# Side-chain swaps in a minibinder against a Fido domain-containing protein

The site on this Fido domain-containing protein poses a problem of mixed chemistry. Nonpolar side chains lie among acidic and basic ones, so a binder must cover greasy surface while accommodating both kinds of charge.

Target sequence: MYYLSLNDAIRIHDEMVSSYGGTLGIRDEKLLESAVFRCQASFGGEDLYRDIFEKAAAIFHGIIFDHPFIDGNKRAAVACAIEFLERNAQVFIASNDEVVAFPLWVERNRPEIEEIARWFKRRCRRLTKRRKSEEDSKSD

Starting 80-residue minibinder: MTEAERFVEALLALAERYAREADDPLVRKNAKKSIDVIRGIDESQWERYKRLYPGLSPEQVLRIVLRQSIAFNGLADEDR

Computed backbone of the complex, before any changes:
Amino acid sequence: MYYLSLNDAIRIHDEMVSSYGGTLGIRDEKLLESAVFRCQASFGGEDLYRDIFEKAAAIFHGIIFDHPFIDGNKRAAVACAIEFLERNAQVFIASNDEVVAFPLWVERNRPEIEEIARWFKRRCRRLTKRRKSEEDSKSD
Amino acid sequence: MTEAERFVEALLALAERYAREADDPLVRKNAKKSIDVIRGIDESQWERYKRLYPGLSPEQVLRIVLRQSIAFNGLADEDR
Repeated sequence: MYYLSLNDAIRIHDEMVSSYGGTLGIRDEKLLESAVFRCQASFGGEDLYRDIFEKAAAIFHGIIFDHPFIDGNKRAAVACAIEFLERNAQVFIASNDEVVAFPLWVERNRPEIEEIARWFKRRCRRLTKRRKSEEDSKSD
Repeated sequence: MTEAERFVEALLALAERYAREADDPLVRKNAKKSIDVIRGIDESQWERYKRLYPGLSPEQVLRIVLRQSIAFNGLADEDR
């Protein structure tokens, strides 16, 4: 499991603003820290967010609703969620319309984390395909 | 020419084609905006793409990168 650091989230945000426009800056560093690390929360030794798609959704949700950056929070939310998933062997593929519409829909409708996770899951394909598992009979 | 420079040239050519020929006017508009973003891609960003997409061909990576850039230009118009 490969998690984003705080510096990763800042770099991703700054790339989005530098590339696509807007004002750099963190509005609230504590809210940013919470949004980035929430996906690692646990209770009783078990993760609150059980799979990579729920973890990506937690990152996305935290940035969207807590607005930790001065500008570019929707872009940062999508980009951080995508990079988290892609560090964990996924490729995210969606149409332009879907990427533009979904953050706006989330802000308006405030869906549960599980619904956000399903949206990401449906748009990801796992990269790795395995090796031959029957190779274990190798007696050489 | 470096591998990154060839990737950027191929990506620019594809973006210019989308800017002129895509049926959807939003895709044409956002592909035009992506041209400036693509010109800023350097060696470190190319190395990152290779780490993120092991086993994909350069053409597959090209299309993923362009599609995401077009989408982020569209999202920037809605982001505050």

Every structure and outcome here comes from computational prediction, and none rests on a laboratory measurement. Each mutant is compared with the baseline, the best design up to that point.

## The loop before helix 4

The mutant p.Tyr53Lys replaces a binder tyrosine that lies against target Glu86 and hydrogen-bonds to it. The swap is predicted to be deleterious. No reliable docking emerges; lysine could pair with glutamate, but probably cannot replace the ring's broad surface.

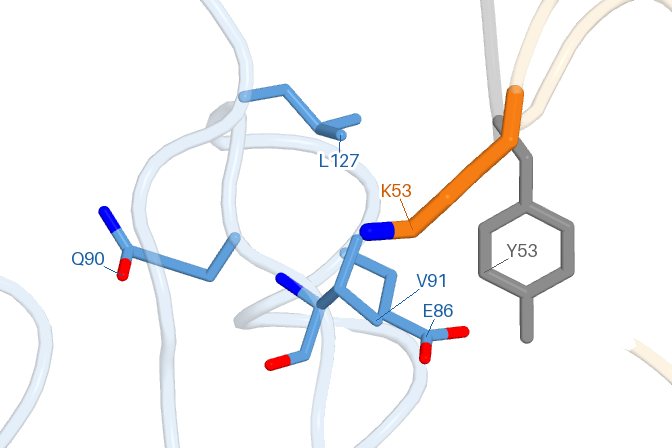
The p.Tyr53Lys swap is overlaid on the baseline pose near Glu86 and Val91, with the old side chain gray, the new one orange and target residues blue. The close-ups each come from a single predicted structure, whose polar contacts are dashed; only those that persist from model to model count as bonds in the text.

In p.Pro54Ile, the binder gives up a proline that rests on target Leu127. Predicted affinity is lower. The binder's placement becomes uncertain, perhaps because proline's ring helps shape the loop.

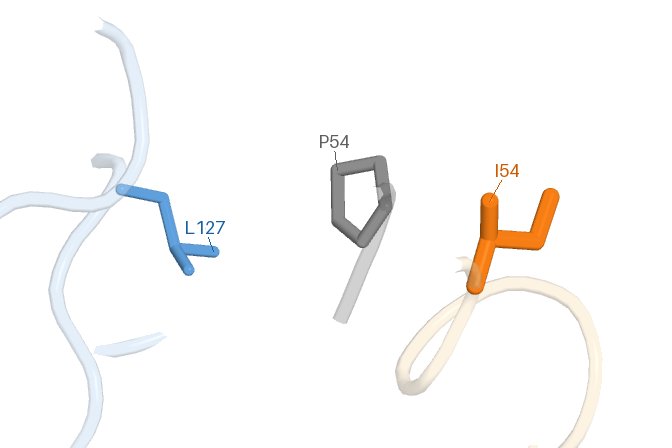
The p.Pro54Ile swap is overlaid on the baseline pose beside target Leu127.

## Helix 4 and its adjoining loop

Binder Gln60, changed in p.Gln60Glu, has no consistent target partner. Predicted binding is improved, and this mutant becomes the baseline. Glu60 grazes target Arg125, suggesting a favorable attraction of charges. Binder Leu52 also gains contact with target Arg87, and binder Glu78 with target Val100.

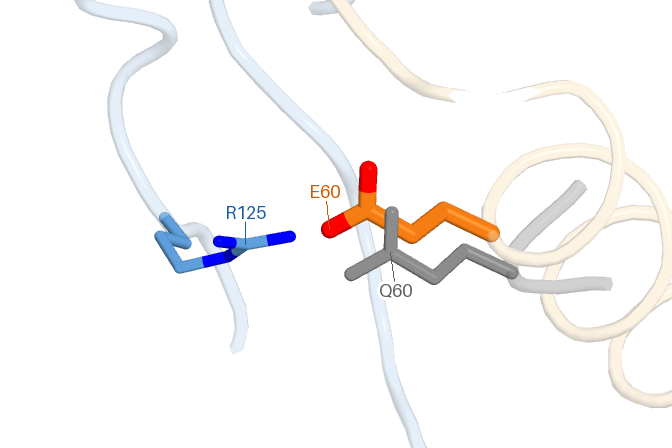
The p.Gln60Glu swap is shown with target Arg125.

The swap p.Leu56Phe enlarges a binder loop residue that leans on target Leu127. It is predicted to destabilize the complex severely. No dependable pose results, and the ring may be too bulky here.

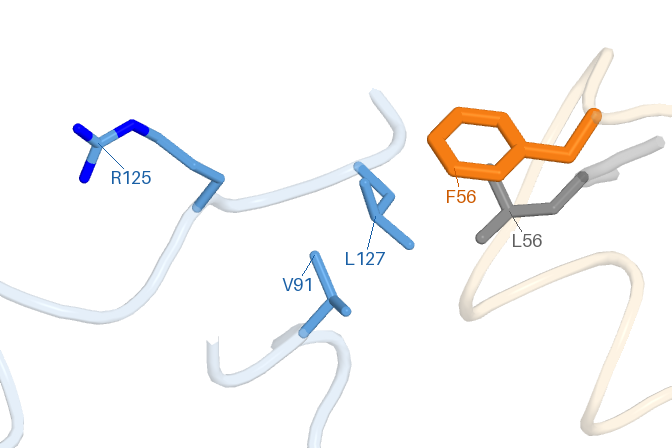
The p.Leu56Phe swap is shown with target Val91, Arg125 and Leu127.

Binder Ser69 hydrogen-bonds to target Tyr20, and p.Ser69Gln lengthens it. This mutant comes out far behind in the prediction. Its binding mode is unresolved; glutamine can also hydrogen-bond, but may overshoot a partner that serine reaches comfortably.

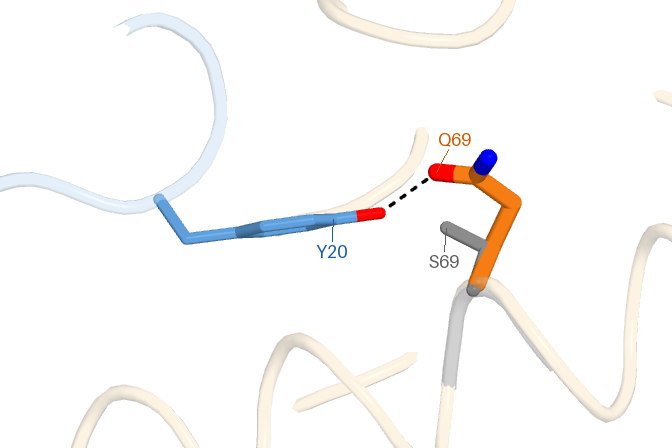
The p.Ser69Gln swap is shown with target Tyr20.

With p.Pro58Leu, helix 4 loses a proline that makes no lasting target contact. Predicted affinity is much higher, and the swap joins the baseline. Leu58 also stays off the target, while binder Asp79 gains a hydrogen bond to the backbone of target Lys74 and binder Glu78 leaves target Val100. These shifts hardly explain so large a gain, which may reflect how the helix forms or sits.

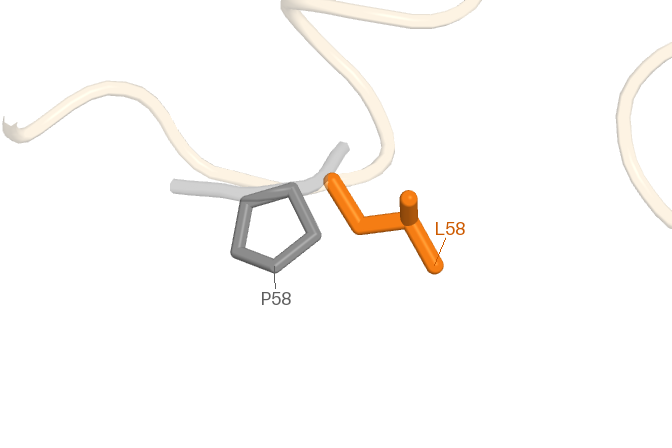
The p.Pro58Leu swap is shown, with no target residue near enough to draw.

The mutant p.Phe72Arg alters a binder ring seated among target Met16, Tyr20, Val78 and Ala79. Predicted binding is sharply reduced. No trustworthy complex is obtained, plausibly because a charged group is a poor substitute for the ring in this largely nonpolar pocket.

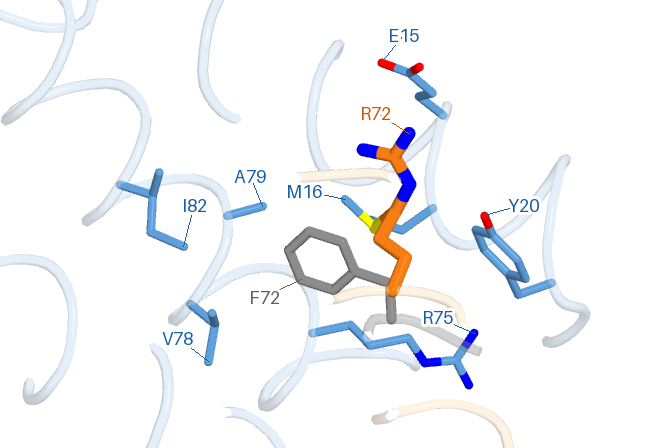
The p.Phe72Arg swap is shown with target residues including Met16, Tyr20, Val78 and Ala79.

## Helix 3 and the following loop

Binder Arg48 forms salt bridges with target Glu15 and Glu83, though it lies near the like-charged target Arg11. Replacing it through p.Arg48Tyr is predicted to be deleterious. Tyr48 touches and hydrogen-bonds to Glu83, but both bridges are gone, which probably outweighs any relief from repulsion.

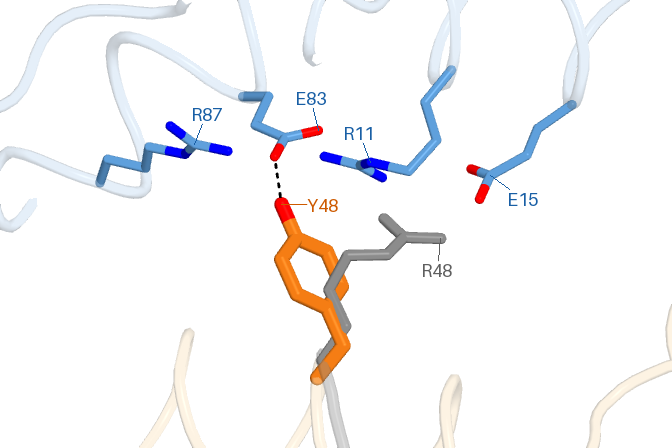
The p.Arg48Tyr swap is shown with target Arg11, Glu15, Glu83 and Arg87.

The swap p.Pro54Asp puts an acid in place of the binder proline adjoining target Leu127. Predicted affinity falls steeply. Asp54 only brushes target Thr128 and Arg130, and binder Leu52 loses target Arg87. Together with the isoleucine result, this suggests that the loop depends on proline's particular shape.

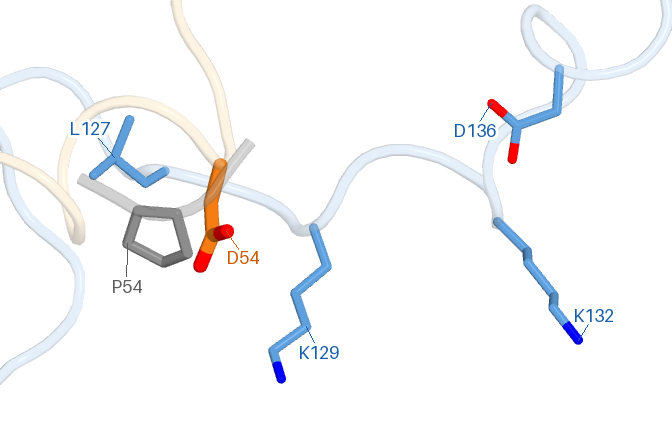
The p.Pro54Asp swap is shown with target Leu127, Lys129, Lys132 and Asp136.

On the baseline that now includes Leu58, p.Leu56Phe again replaces the binder leucine touching target Leu127. It comes out far behind in the prediction. Phe56 reaches target Val91 as well as Leu127, but binder Ile64 loses Val91, and binder Arg48 loses its bridge to target Glu15. The ring appears to displace existing contacts.

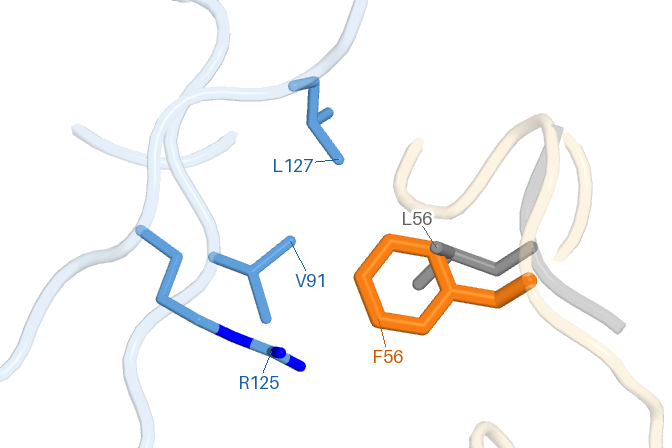
The p.Leu56Phe swap is shown on the Leu58 baseline with target Val91, Arg125 and Leu127.

## The middle of helix 4 and the nearby loop

In the current baseline, binder Gln68 hydrogen-bonds to target Glu86. The swap p.Gln68Arg is predicted to stabilize the complex and is carried forward. Arg68 forms a salt bridge with Glu86, lies along target Ile82 and hydrogen-bonds to the backbone of target Phe92, although binder Ile70 loses target Asn96. Arginine's long stem and charged tip seem well matched to this mixed surface.

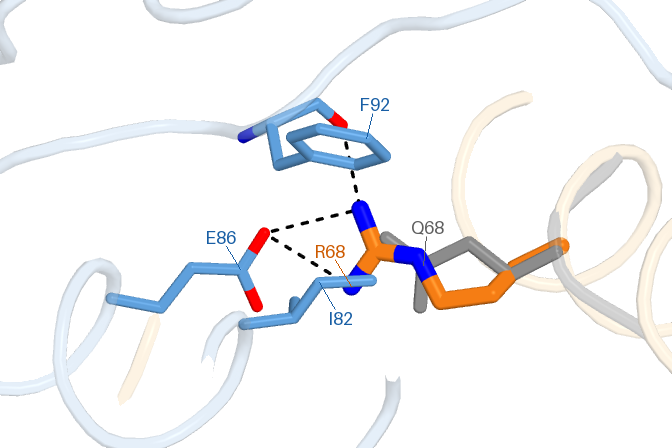
The p.Gln68Arg swap is shown with target Ile82, Glu86 and Phe92.

With Arg68 in place, p.Leu56Phe once more changes the binder's contact with target Leu127. The swap is predicted to be strongly deleterious. Phe56 again touches Leu127 and Val91 while binder Ile64 loses Val91, supporting the idea that the ring crowds its neighbor out.

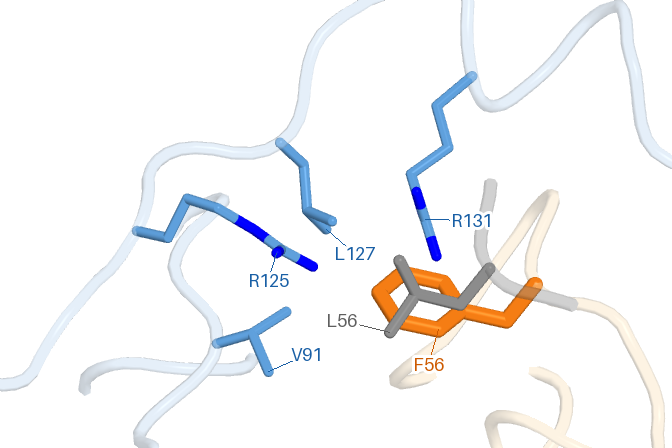
The p.Leu56Phe swap is shown on the Arg68 baseline with target Val91, Arg125, Leu127 and Arg131.

## The far end of helix 4

The mutant p.Phe72Met changes the binder ring now enclosed by target Met16, Tyr20, Arg75, Val78 and Ala79. Predicted binding is greatly reduced. Met72 keeps these partners except Ala79. Since arginine also fares badly, the pocket seems to need the breadth and rigidity of a ring, beyond simple hydrophobicity.

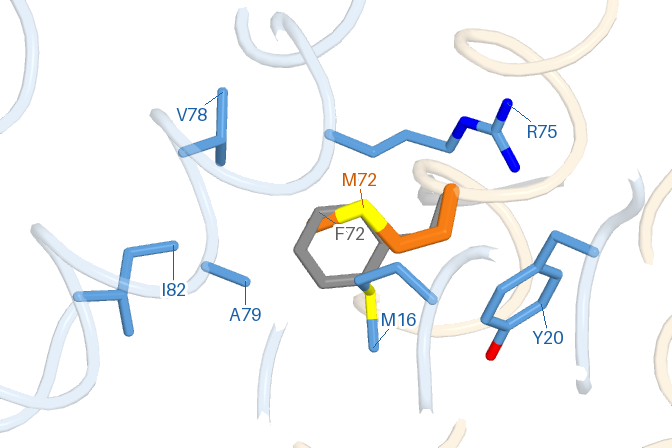
The p.Phe72Met swap is shown with target residues including Met16, Tyr20, Val78 and Ala79.

Binder Glu78 rests against target Leu104, and p.Glu78Leu makes it nonpolar. The swap is predicted to be neutral and is not retained. Leu78 keeps the contact; binder Ile70 and Ala71 gain target Asn96, while binder Arg48 loses its bridge to target Glu83. Added hydrophobicity apparently offers little here.

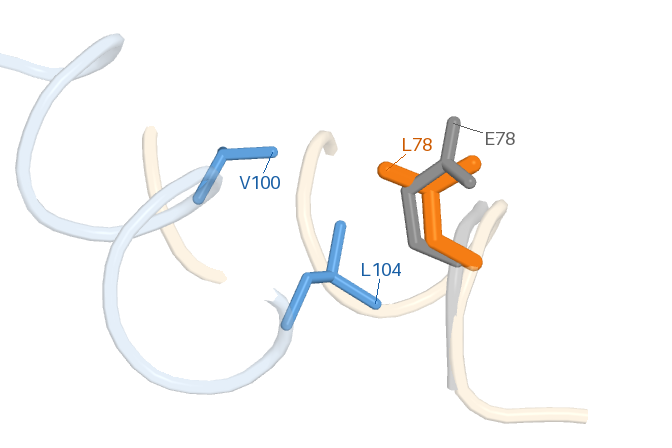
The p.Glu78Leu swap is shown with target Val100 and Leu104.

## The margins of the interface

In helix 2, p.Asn30Tyr replaces a binder asparagine in glancing contact with target Asn96. Predicted affinity is far lower. Tyr30 finds no stable partner, and binder Asp79 loses its contacts with target Gly72 and Lys74, including the hydrogen bond to the Lys74 backbone. The larger side chain may shift the binder's seating, though the link is indirect.

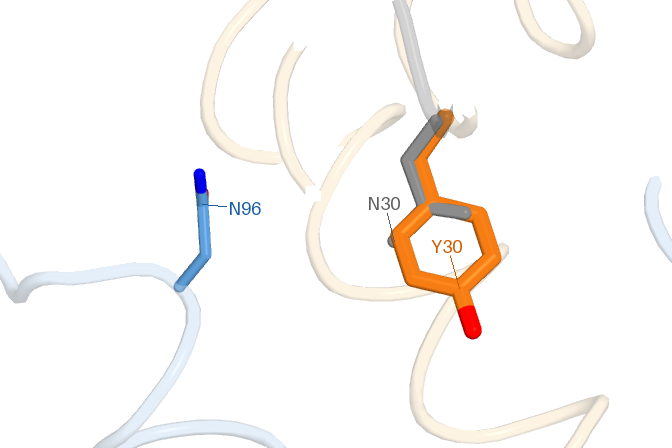
The p.Asn30Tyr swap is shown with target Asn96.

The swap p.Leu56Thr shortens the binder side chain lying on target Leu127. It is predicted to destabilize the complex markedly. Thr56 scarcely reaches Leu127. With phenylalanine also disfavored, the position appears to call for a nonpolar group of about leucine's size.

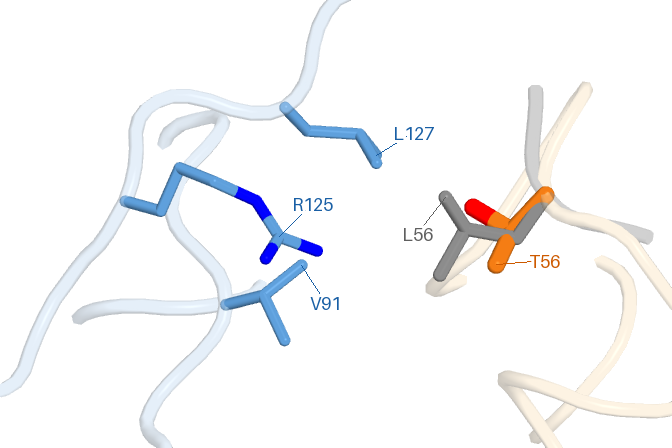
The p.Leu56Thr swap is shown with target Val91, Arg125 and Leu127.

Binder Leu26, in helix 2, has no regular contact with the target and becomes polar in p.Leu26Gln. Predicted binding is essentially unchanged, and the baseline stands. Gln26 likewise stays clear of the target, which probably explains the tolerance.

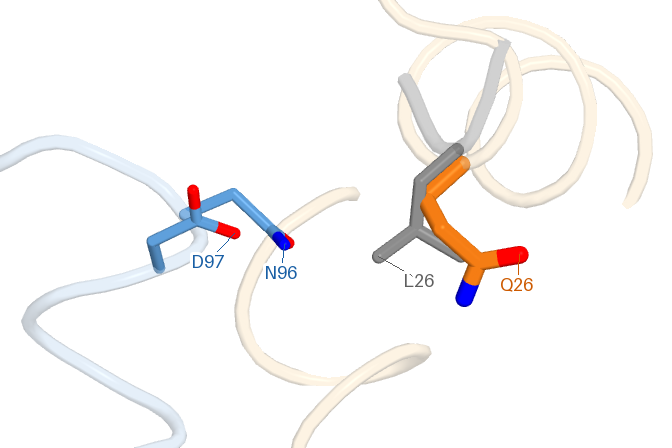
The p.Leu26Gln swap is shown with target Asn96 and Asp97.

The mutant p.Glu78Asn shortens and neutralizes the binder glutamate beside target Leu104. It comes out about level in the prediction and is not kept. Asn78 still touches Leu104, as leucine does, so this contact seems indifferent to the loss of charge.

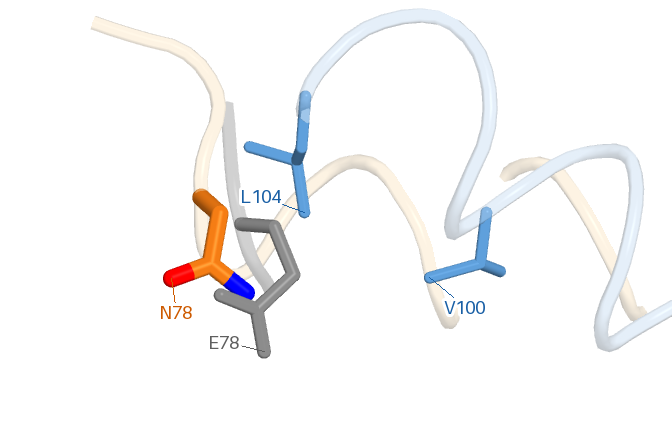
The p.Glu78Asn swap is shown with target Val100 and Leu104.

## What the target favors

The best design is p.Pro58Leu/p.Gln60Glu/p.Gln68Arg. It has a confidently modelled interface and comes out far ahead of the starting design in the prediction.

Final sequence: MTEAERFVEALLALAERYAREADDPLVRKNAKKSIDVIRGIDESQWERYKRLYPGLSLEEVLRIVLRRSIAFNGLADEDR

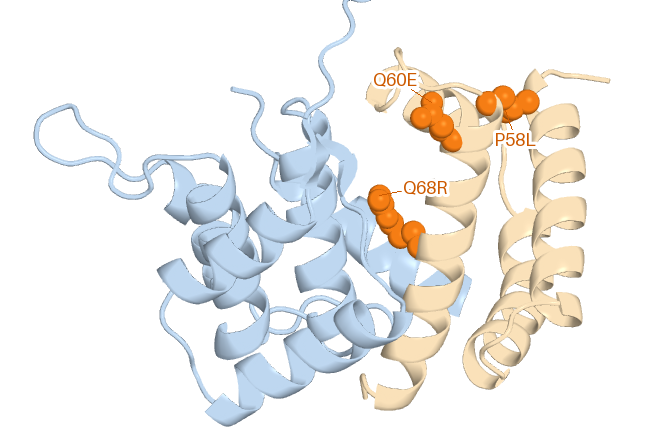
The final complex is shown with the target pale blue, the binder pale orange and the side chains that differ from the start as orange spheres.

The predictions favor an aromatic anchor, binder Phe72, in the pocket around target Met16, Tyr20, Val78 and Ala79, with a small hydrogen-bonding Ser69 beside Tyr20. They favor binder arginines at 48, facing target Glu15 and Glu83, and at 68, facing target Glu86. An acid at binder position 60, near target Arg125, also helps. Binder Leu75 and Asp79 make extensive modelled contacts around target Lys74 and Arg75, but no mutant tests them.

In the loop, the predictions prefer binder Tyr53 against target Glu86, proline at 54, and leucine at 56 against target Leu127. Away from direct contact, leucine is strongly favored over proline at binder position 58, while positions 26 and 78 tolerate the swaps tried.

The changes to avoid, according to the predictions, are flexible chains in place of the binder's rings at 53 and 72, loss of the charge at 48 or the proline at 54, added bulk at 30 or 69, and a larger or smaller side chain at 56.